Interviewer: What surface of the target does the binder cover?

Designer: A largely helical face of the flagellar biosynthesis regulator FlhF from Phyllobacteriaceae, where hydrophobic side chains lie between charged ones. The binder is a nanobody. All structures and changes in binding here are computed, not measured.

Interviewer: The target sequence is: MLNFAYLDALEDDQSSARDSERQIYQKALDLINEAECGEASIGARSEAIHFNIRMWSFFMEDLARPDNACAAEFKAGFISVGIFVLKRLQAMRNDPKLDFTAVKEINETILAGLGRENENLS

The starting nanobody, numbered sequentially rather than by an antibody scheme, is: QVQLVETGGGLVQPGGSLKLSCAASGSTSGILYMGWYRQAPGKQRELVATMNLVGETNSEDSVKGRFTISRDNAKNTVYLQMNSLKPEDTAVYYCNALSVDGRLVQYWGQGTQVTVSS

This is the structural model for those sequences.
């Protein structure tokens, strides 16, 4: 059974939820970096693609729920990014010439933003 | 925080053109998405066109082929080129940005009026 603990932590306190989000994006990037390493294992690319598809698919499903309280304009913006990411990752399964550059840029931007504010007030 | 400033609105005749500009300032490196919404009097605000971080664009069907979204090289300013303007395009046009700044945050500009009339 897959462990959904990565995402369930988002509903605890605000500081704990942001740490969990950062950990998920960091894991996604770590797998990409392992796949881009010159001595990457034979399954490293597939593992990176798979993890990033799961992570983004979960975010998209959560935003699509009818009881999600986010404003419609907010959902549309984030869903636009997620649709691009998922389409790129799915194409990468069938085309080894497609690289992680775009997916990496998006994940890095989000990760950096999650740590940007020094908002840990304690 | 991000501040959004729209410019370029005004009065134009049907069939005319306008170019709107939205400049983002402040902590802009976390912007994932910028776009344009519009609201006509008595109507709900509606999406017009968007561009995400990697340059992929989307636009509402009623403006496809007439409106084009683009951005500057620094990715802090988006433009909306509006051609073949019609009276039904009359609205306040709002710039919108989605950014990660500790968390996901949405920002809005003050809006710029576009009026298409004879």
């Amino acid at each position: 059974m897959l462990n959904f603990a990565y995402l369930d932590a988002l509903e605890d306190d605000q500081s704990s939820a942001r740490d969990s989000e950062r950990q998920i994006y960091q894991k996604a990037l770590d797998l990409i970096n392992e796949a881009e390493c010159g001595e990457a294992s034979i399954g490293a690319r597939s593992e990176a693609i798979h993890f990033n598809i799961r992570m983004w698919s979960f975010f998209m499903e959560d935003l699509a729920r009818p009881d999600n309280a986010c404003a419609a304009e907010f959902k549309a913006g984030f869903i636009s990014v997620g649709i691009f990411v998922l389409k790129r990752l799915q194409a990468m399964r069938n085309d080894p010439k497609l690289d992680f550059t775009a997916v990496k840029e998006i994940n890095e931007t989000i990760l950096a933003g999650l740590g940007r504010e020094n908002e840990n007030l304690s | 925080q991000v501040q959004l400033v729209e410019t370029g609105g005004g009065l134009v005749q049907p069939g005319g053109s306008l170019k709107l500009s939205c400049a983002a300032s402040g902590s802009t490196s976390g912007i994932l998405y910028m776009g344009w919404y519009r609201q006509a009097p008595g109507k709900q605000r509606e999406l017009v066109a968007t561009m995400n971080l990697v340059g992929e664009t989307n636009s509402e069907d009623s403006v496809k082929g007439r409106f084009t979204i683009s951005r500057d090289n620094a990715k802090n300013t988006v433009y909306l080129q509006m051609n073949s303007l019609k009276p039904e395009d009359t609205a306040v046009y709002y710039c919108n940005a989605l950014s990660v700044d500790g968390r996901l945050v949405q920002y809005w500009g003050q809006g710029t009026q576009v009026t298409v009339s004879s």

That is our baseline until a mutant beats it. Do the CDR1 edits Ser27Arg and Gly30Ala leave binding increased, decreased or unchanged?

Designer: Decreased, by prediction. Binder Ser27 has no steady contact, and Gly30 only grazes target Thr109 and Arg116. The mutant cannot be placed reliably, so contacts offer no explanation.

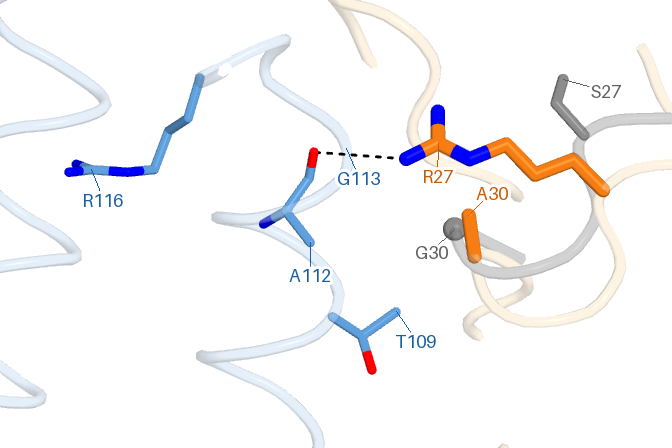
Ser27Arg and Gly30Ala with target Thr109, Ala112, Gly113 and Arg116, showing old side chains in gray, new ones in orange and target residues in blue. These views use one predicted model apiece and draw its polar contacts as dashes; a bond that most other predictions lack is treated as absent in the text.

Interviewer: Your verdict on Leu32Met with Gly102Arg: help, hindrance or neither?

Designer: A predicted hindrance. Leu32 in CDR1 rests against target Phe78, Thr109 and Ile110, while Gly102 in CDR3 hydrogen-bonds to target Gly113, backbone to backbone. The new pose is uncertain, but arginine may crowd that close approach.

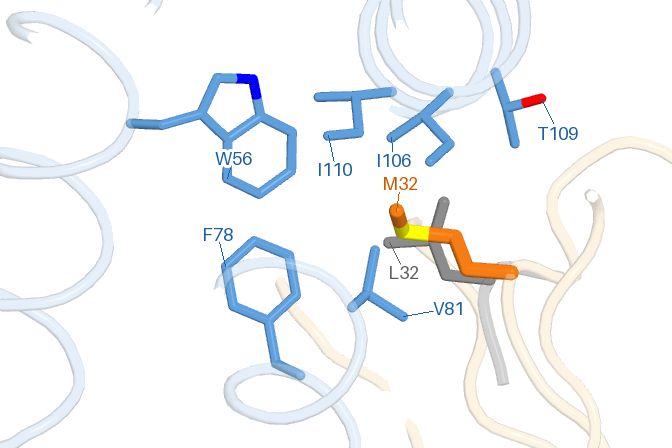
Leu32Met with target Phe78, Thr109 and Ile110.

Interviewer: How does Tyr33Phe with Asp101Gln change affinity?

Designer: It is expected to lower it. Tyr33 in CDR1 lies against target Gly77 and Ser80, and Asp101 in CDR3 skims target Gly113, Arg116 and Glu117. Without a dependable mutant pose, the cause stays open.

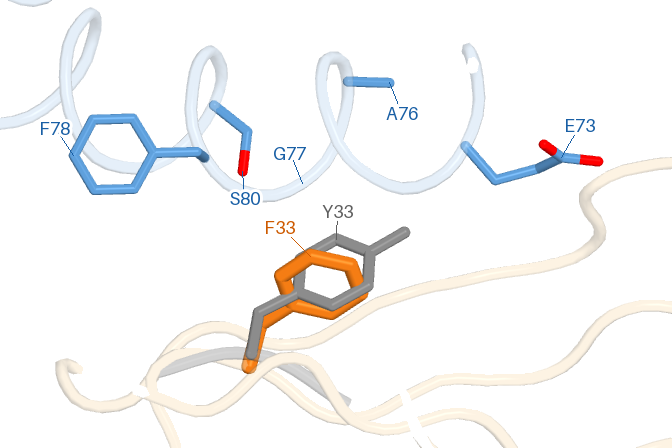
Tyr33Phe with target Gly77 and Ser80.

Interviewer: Briefly, what is the binding consequence of Asn52Asp with Val54Gln?

Designer: A steep predicted decline. In CDR2, Val54 nestles among target Phe84, Ala102 and Ile106, and Asn52 brushes target Ser80, Val81 and Phe84. No clear pose emerges, but added charge and polarity probably suit this greasy patch poorly.

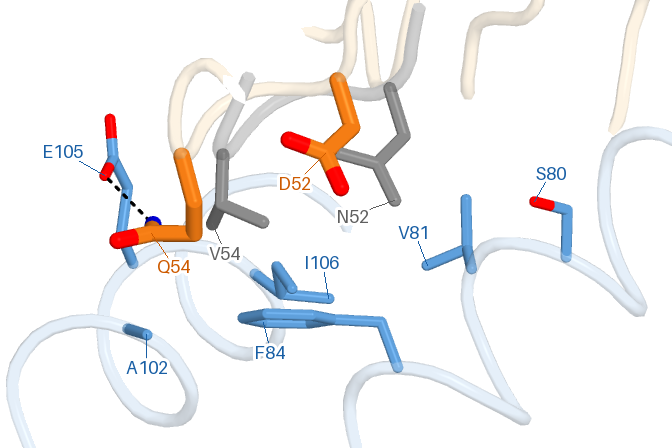
Val54Gln and Asn52Asp with target Val81, Phe84, Ala102 and Ile106.

Interviewer: Do Asp101Asn and Leu104Val make this a better binder?

Designer: Yes, in the prediction, and both CDR3 edits join the baseline. Asn101 hydrogen-bonds to target Arg116, which aspartate hardly reaches. The smaller Val104 keeps leucine's contacts with target Phe74 and Phe78 and adds Phe4. Either edit could be responsible.

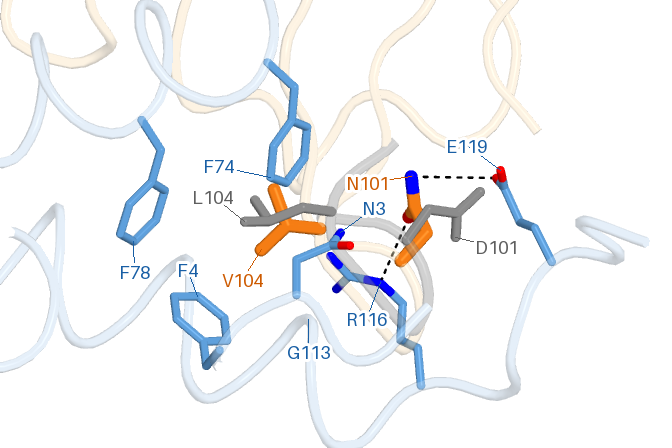
Leu104Val and Asp101Asn with target Phe4, Phe74, Phe78 and Arg116.

Interviewer: With Gly30Ser and Val54Gly, would the binder hold on more firmly?

Designer: No, far less firmly as modelled, and with no settled pose. Binder Gly30 contributes little contact, whereas glycine at 54 removes the side chain covering target Phe84, Ala102 and Ile106, plausibly leaving a gap.

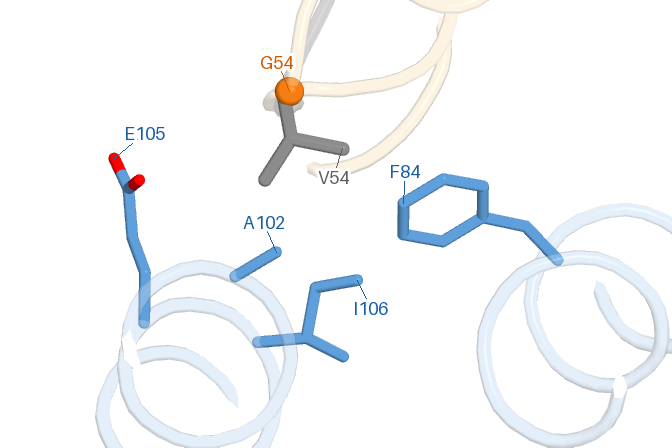
Val54Gly overlaid on the baseline pose, with target Phe84, Ala102 and Ile106.

Interviewer: How would you classify binding with Gly30Leu and Asn52Ile?

Designer: Greatly decreased, by computation. Both positions gain contact: Leu30 meets target Arg116, and Ile52 meets target Val81 and Phe84. However, binder Ser29 loses its hydrogen bond to Arg116, and binder Leu32 and Leu53 lose target Phe78 and Glu105, respectively. The added bulk may displace neighbouring residues.

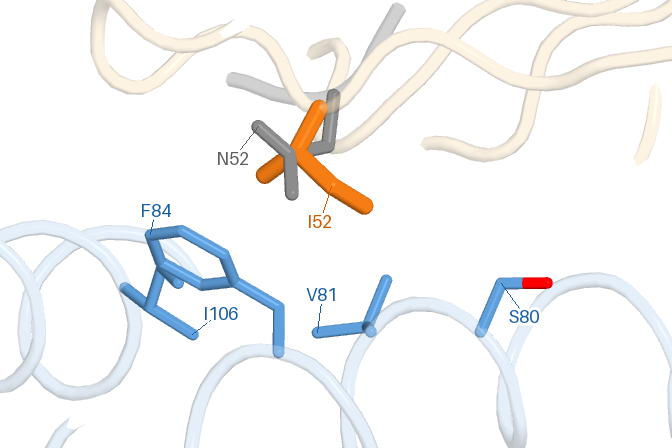
Asn52Ile with target Ser80, Val81 and Phe84.

Interviewer: Are Ser29Glu and Tyr33Asn a help or a hindrance?

Designer: A predicted help, so both CDR1 edits carry forward. Glu29 lies against target Arg116 in place of serine's hydrogen bond, and their opposite charges may be favorable. Position 33 shifts its packing from target Gly77 to Val81, while binder Val54 gains target Glu105.

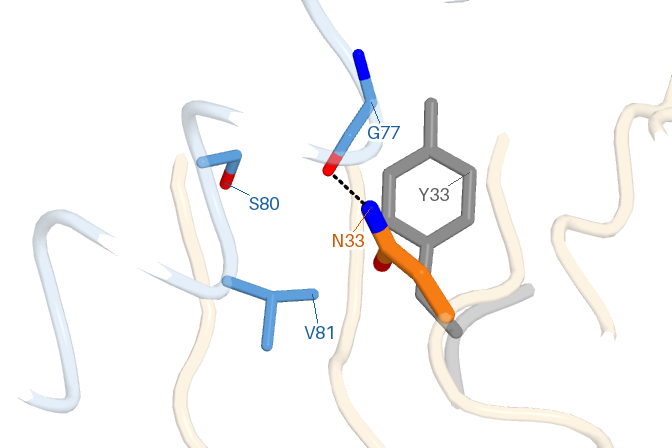
Tyr33Asn with target Gly77, Ser80 and Val81.

Interviewer: What do Asn52Leu and Asn58Arg in CDR2 do to affinity?

Designer: They are predicted to raise it, and both enter the baseline. Where Asn52 only grazes target Phe84, leucine covers Ser80, Val81 and Phe84, a plausible hydrophobic match. Position 58, previously free, reaches Ser80 too. Binder Tyr37 gains a hydrogen bond to the backbone of target Glu73, although binder Asn33 and Leu53 lose target Val81 and Ile106, respectively. The contrast with Asn52Ile could reflect side-chain shape or the accompanying edits.

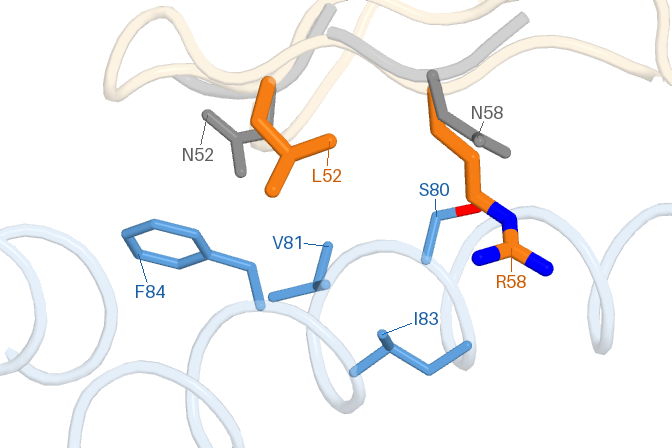
Asn52Leu and Asn58Arg with target Ser80, Val81 and Phe84.

Interviewer: What follows from Leu32Met with Val100Gly?

Designer: A large computed decline. Binder Leu32 touches target Thr109 and Ile110, and Val100 in CDR3 sits against target Ile110, Gly113 and Leu114. The mutant's placement is unresolved, but glycine presumably gives up that packing and loosens the loop.

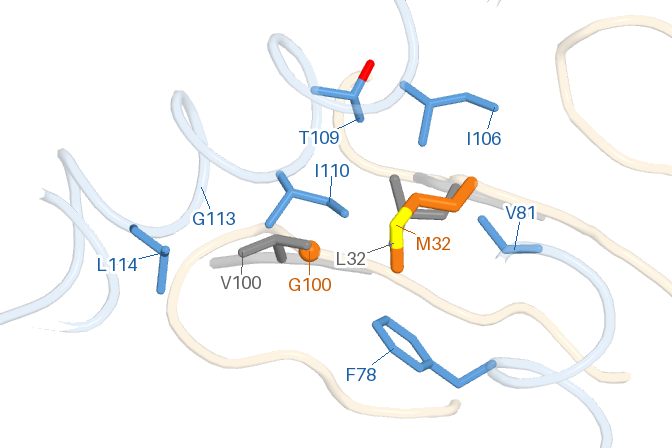
Leu32Met and Val100Gly with target Thr109, Ile110, Gly113 and Leu114.

Interviewer: Is the binder better with Glu29Ser and Val100Phe?

Designer: No, it is predicted to be much worse. In this baseline Glu29 forms a salt bridge with target Arg116, which serine trades for a hydrogen bond. Phe100 keeps valine's partners and adds none. Binder Lys75 gains a salt bridge to target Glu105, but binder Tyr37 loses its hydrogen bond and Arg58 its packing. Lost charge pairing or the ring's bulk could be the cause.

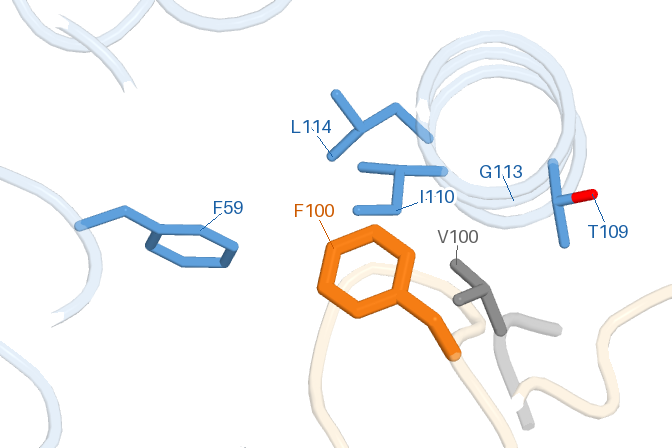
Val100Phe with target Ile110, Gly113 and Leu114.

Interviewer: Would Leu32Glu with Thr50Asp give a firmer hold?

Designer: No, a far weaker one is expected. Thr50 in CDR2 scarcely meets target Ser80, while binder Leu32 leans on target Thr109 and Ile110. There is no trustworthy new pose, but burying a carboxylate there is probably costly.

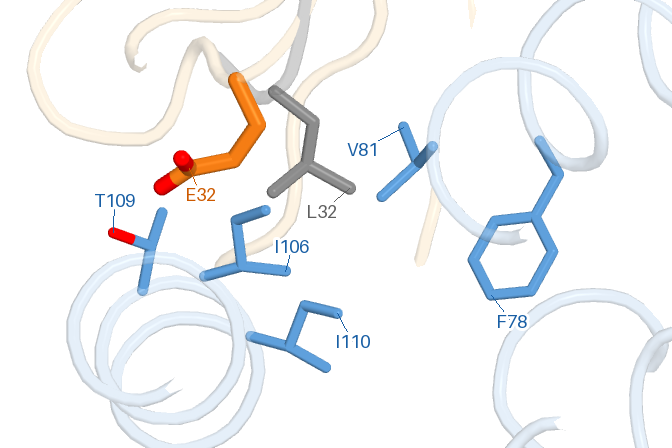
Leu32Glu overlaid on the baseline pose, with target Phe78, Thr109 and Ile110.

Interviewer: Is binding increased, decreased or unchanged by Val54Ala with Arg58Ser?

Designer: Decreased, as modelled. Ala54 keeps target Phe84 but loses Ala102, Glu105 and Ile106, and Ser58 loses target Ser80. Binder Leu53 regains Ile106 and binder Lys75 pairs with Glu105, apparently too little to offset the shorter side chains.

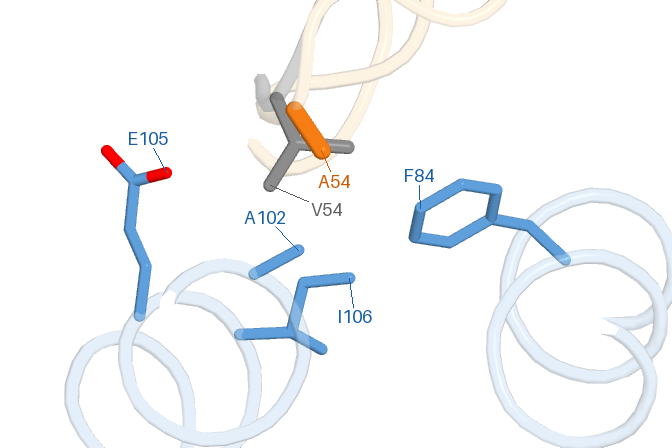
Val54Ala with target Phe84, Ala102, Glu105 and Ile106.

Interviewer: What is your verdict on Ser27Lys with Asn101Asp?

Designer: A hindrance, by prediction. Binder position 27 loses a faint touch on target Glu119. Asn101 only skims target Gly113 and Arg116 in this baseline, as does aspartate, which also brushes target Asn120. These marginal contacts don't explain the result.

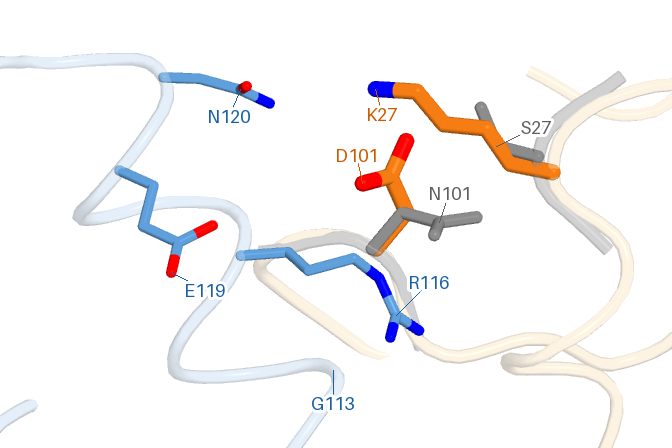
Asn101Asp and Ser27Lys with target Gly113, Arg116, Glu119 and Asn120.

Interviewer: How does affinity respond to Glu29Gly with Ile31Pro?

Designer: It is computed to fall sharply. Glycine cannot keep the salt bridge to target Arg116. Binder Ile31 hardly contacts target Thr109, but glycine and proline together could reshape CDR1. The pose is too uncertain to tell.

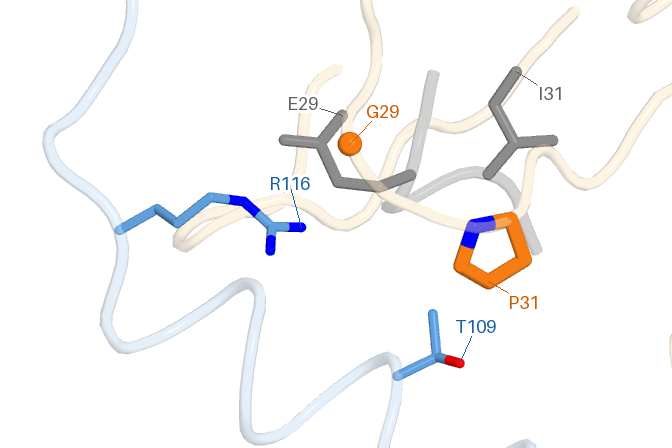
Glu29Gly and Ile31Pro overlaid on the baseline pose, with target Thr109 and Arg116.

Interviewer: How would you sum up Glu56Met with Val100His?

Designer: A large predicted decline, with no reliable pose. Glu56 in CDR2 lies against target Phe84. Histidine is bigger and more polar than valine and may fit poorly beside target Ile110 and Leu114, though neither edit is isolated.

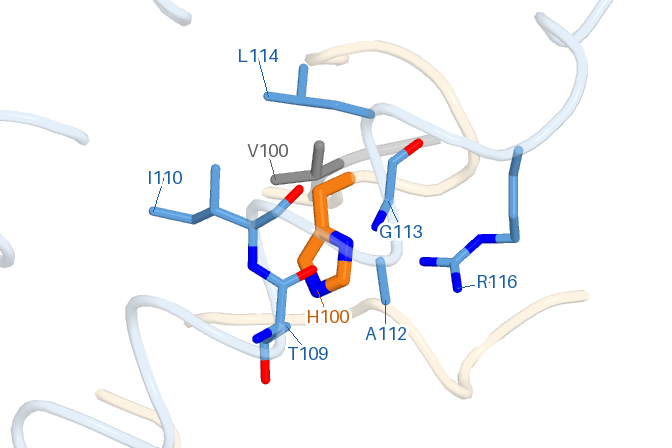
Val100His overlaid on the baseline pose, with target Ile110, Gly113 and Leu114.

Interviewer: Do Leu32Ile and Arg58Lys make a better binder?

Designer: No, a worse one in the prediction. Ile32 keeps target Thr109 and Ile110 and adds Phe78 and Val81, while Lys58 loses arginine's contact with target Ser80. That loss, or isoleucine's different branching, may outweigh the added contacts.

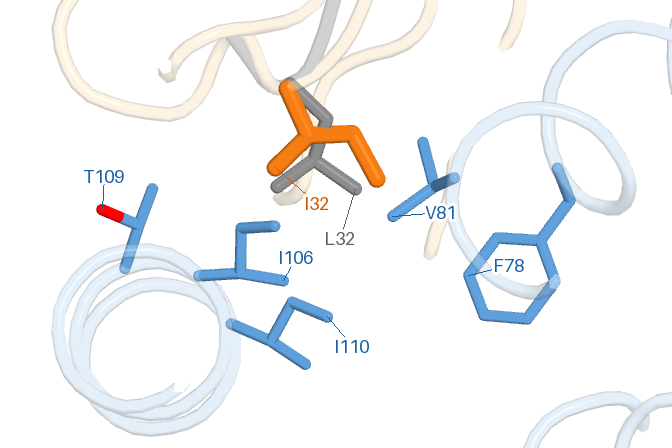
Leu32Ile with target Phe78, Val81, Thr109 and Ile110.

Interviewer: Which design is best overall?

Designer: The baseline carrying Ser29Glu, Tyr33Asn, Asn52Leu, Asn58Arg, Asp101Asn and Leu104Val. It is predicted to bind far better than the start, with a confidently modelled interface.

Its sequence is: QVQLVETGGGLVQPGGSLKLSCAASGSTEGILNMGWYRQAPGKQRELVATMLLVGETRSEDSVKGRFTISRDNAKNTVYLQMNSLKPEDTAVYYCNALSVNGRVVQYWGQGTQVTVSS

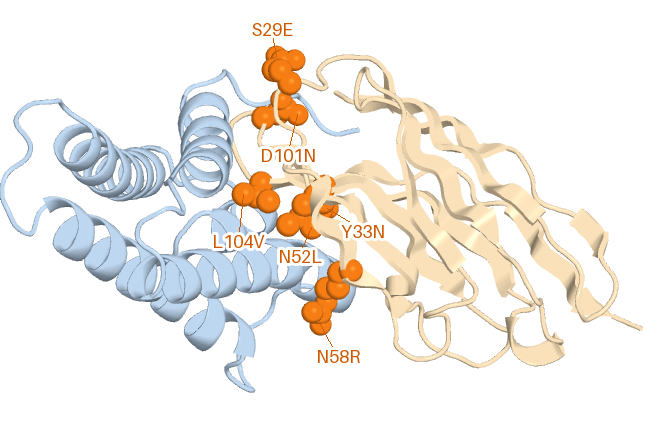
The final complex, with the target pale blue, the binder pale orange and side chains that differ from the start as orange spheres.

Interviewer: So what does this target want from a binder?

Designer: The predictions favor medium-sized aliphatic side chains over its helices. Binder Leu32 covers target Thr109 and Ile110, binder Leu52 and Val54 share target Phe84, and binder Val100 meets target Ile110 and Leu114. Binder Leu98 and Val104 cover target Phe74.

Around that core, they favor polar partners: binder Glu29 pairs with target Arg116, and the long binder Arg58 reaches target Ser80. Binder Asn33, Tyr37, Gly102 and Gln106 hydrogen-bond to the target's backbone, and framework Arg45 forms a salt bridge with target Glu73.

They disfavor charged or polar replacements in the core, shrinking binder Val54, replacing binder Val100 with glycine or a ring, and enlarging binder Gly30 or Gly102. Even conservative replacements for binder Leu32 appear only in poorer mutants. Because the edits come in pairs, each preference at a single position remains an inference.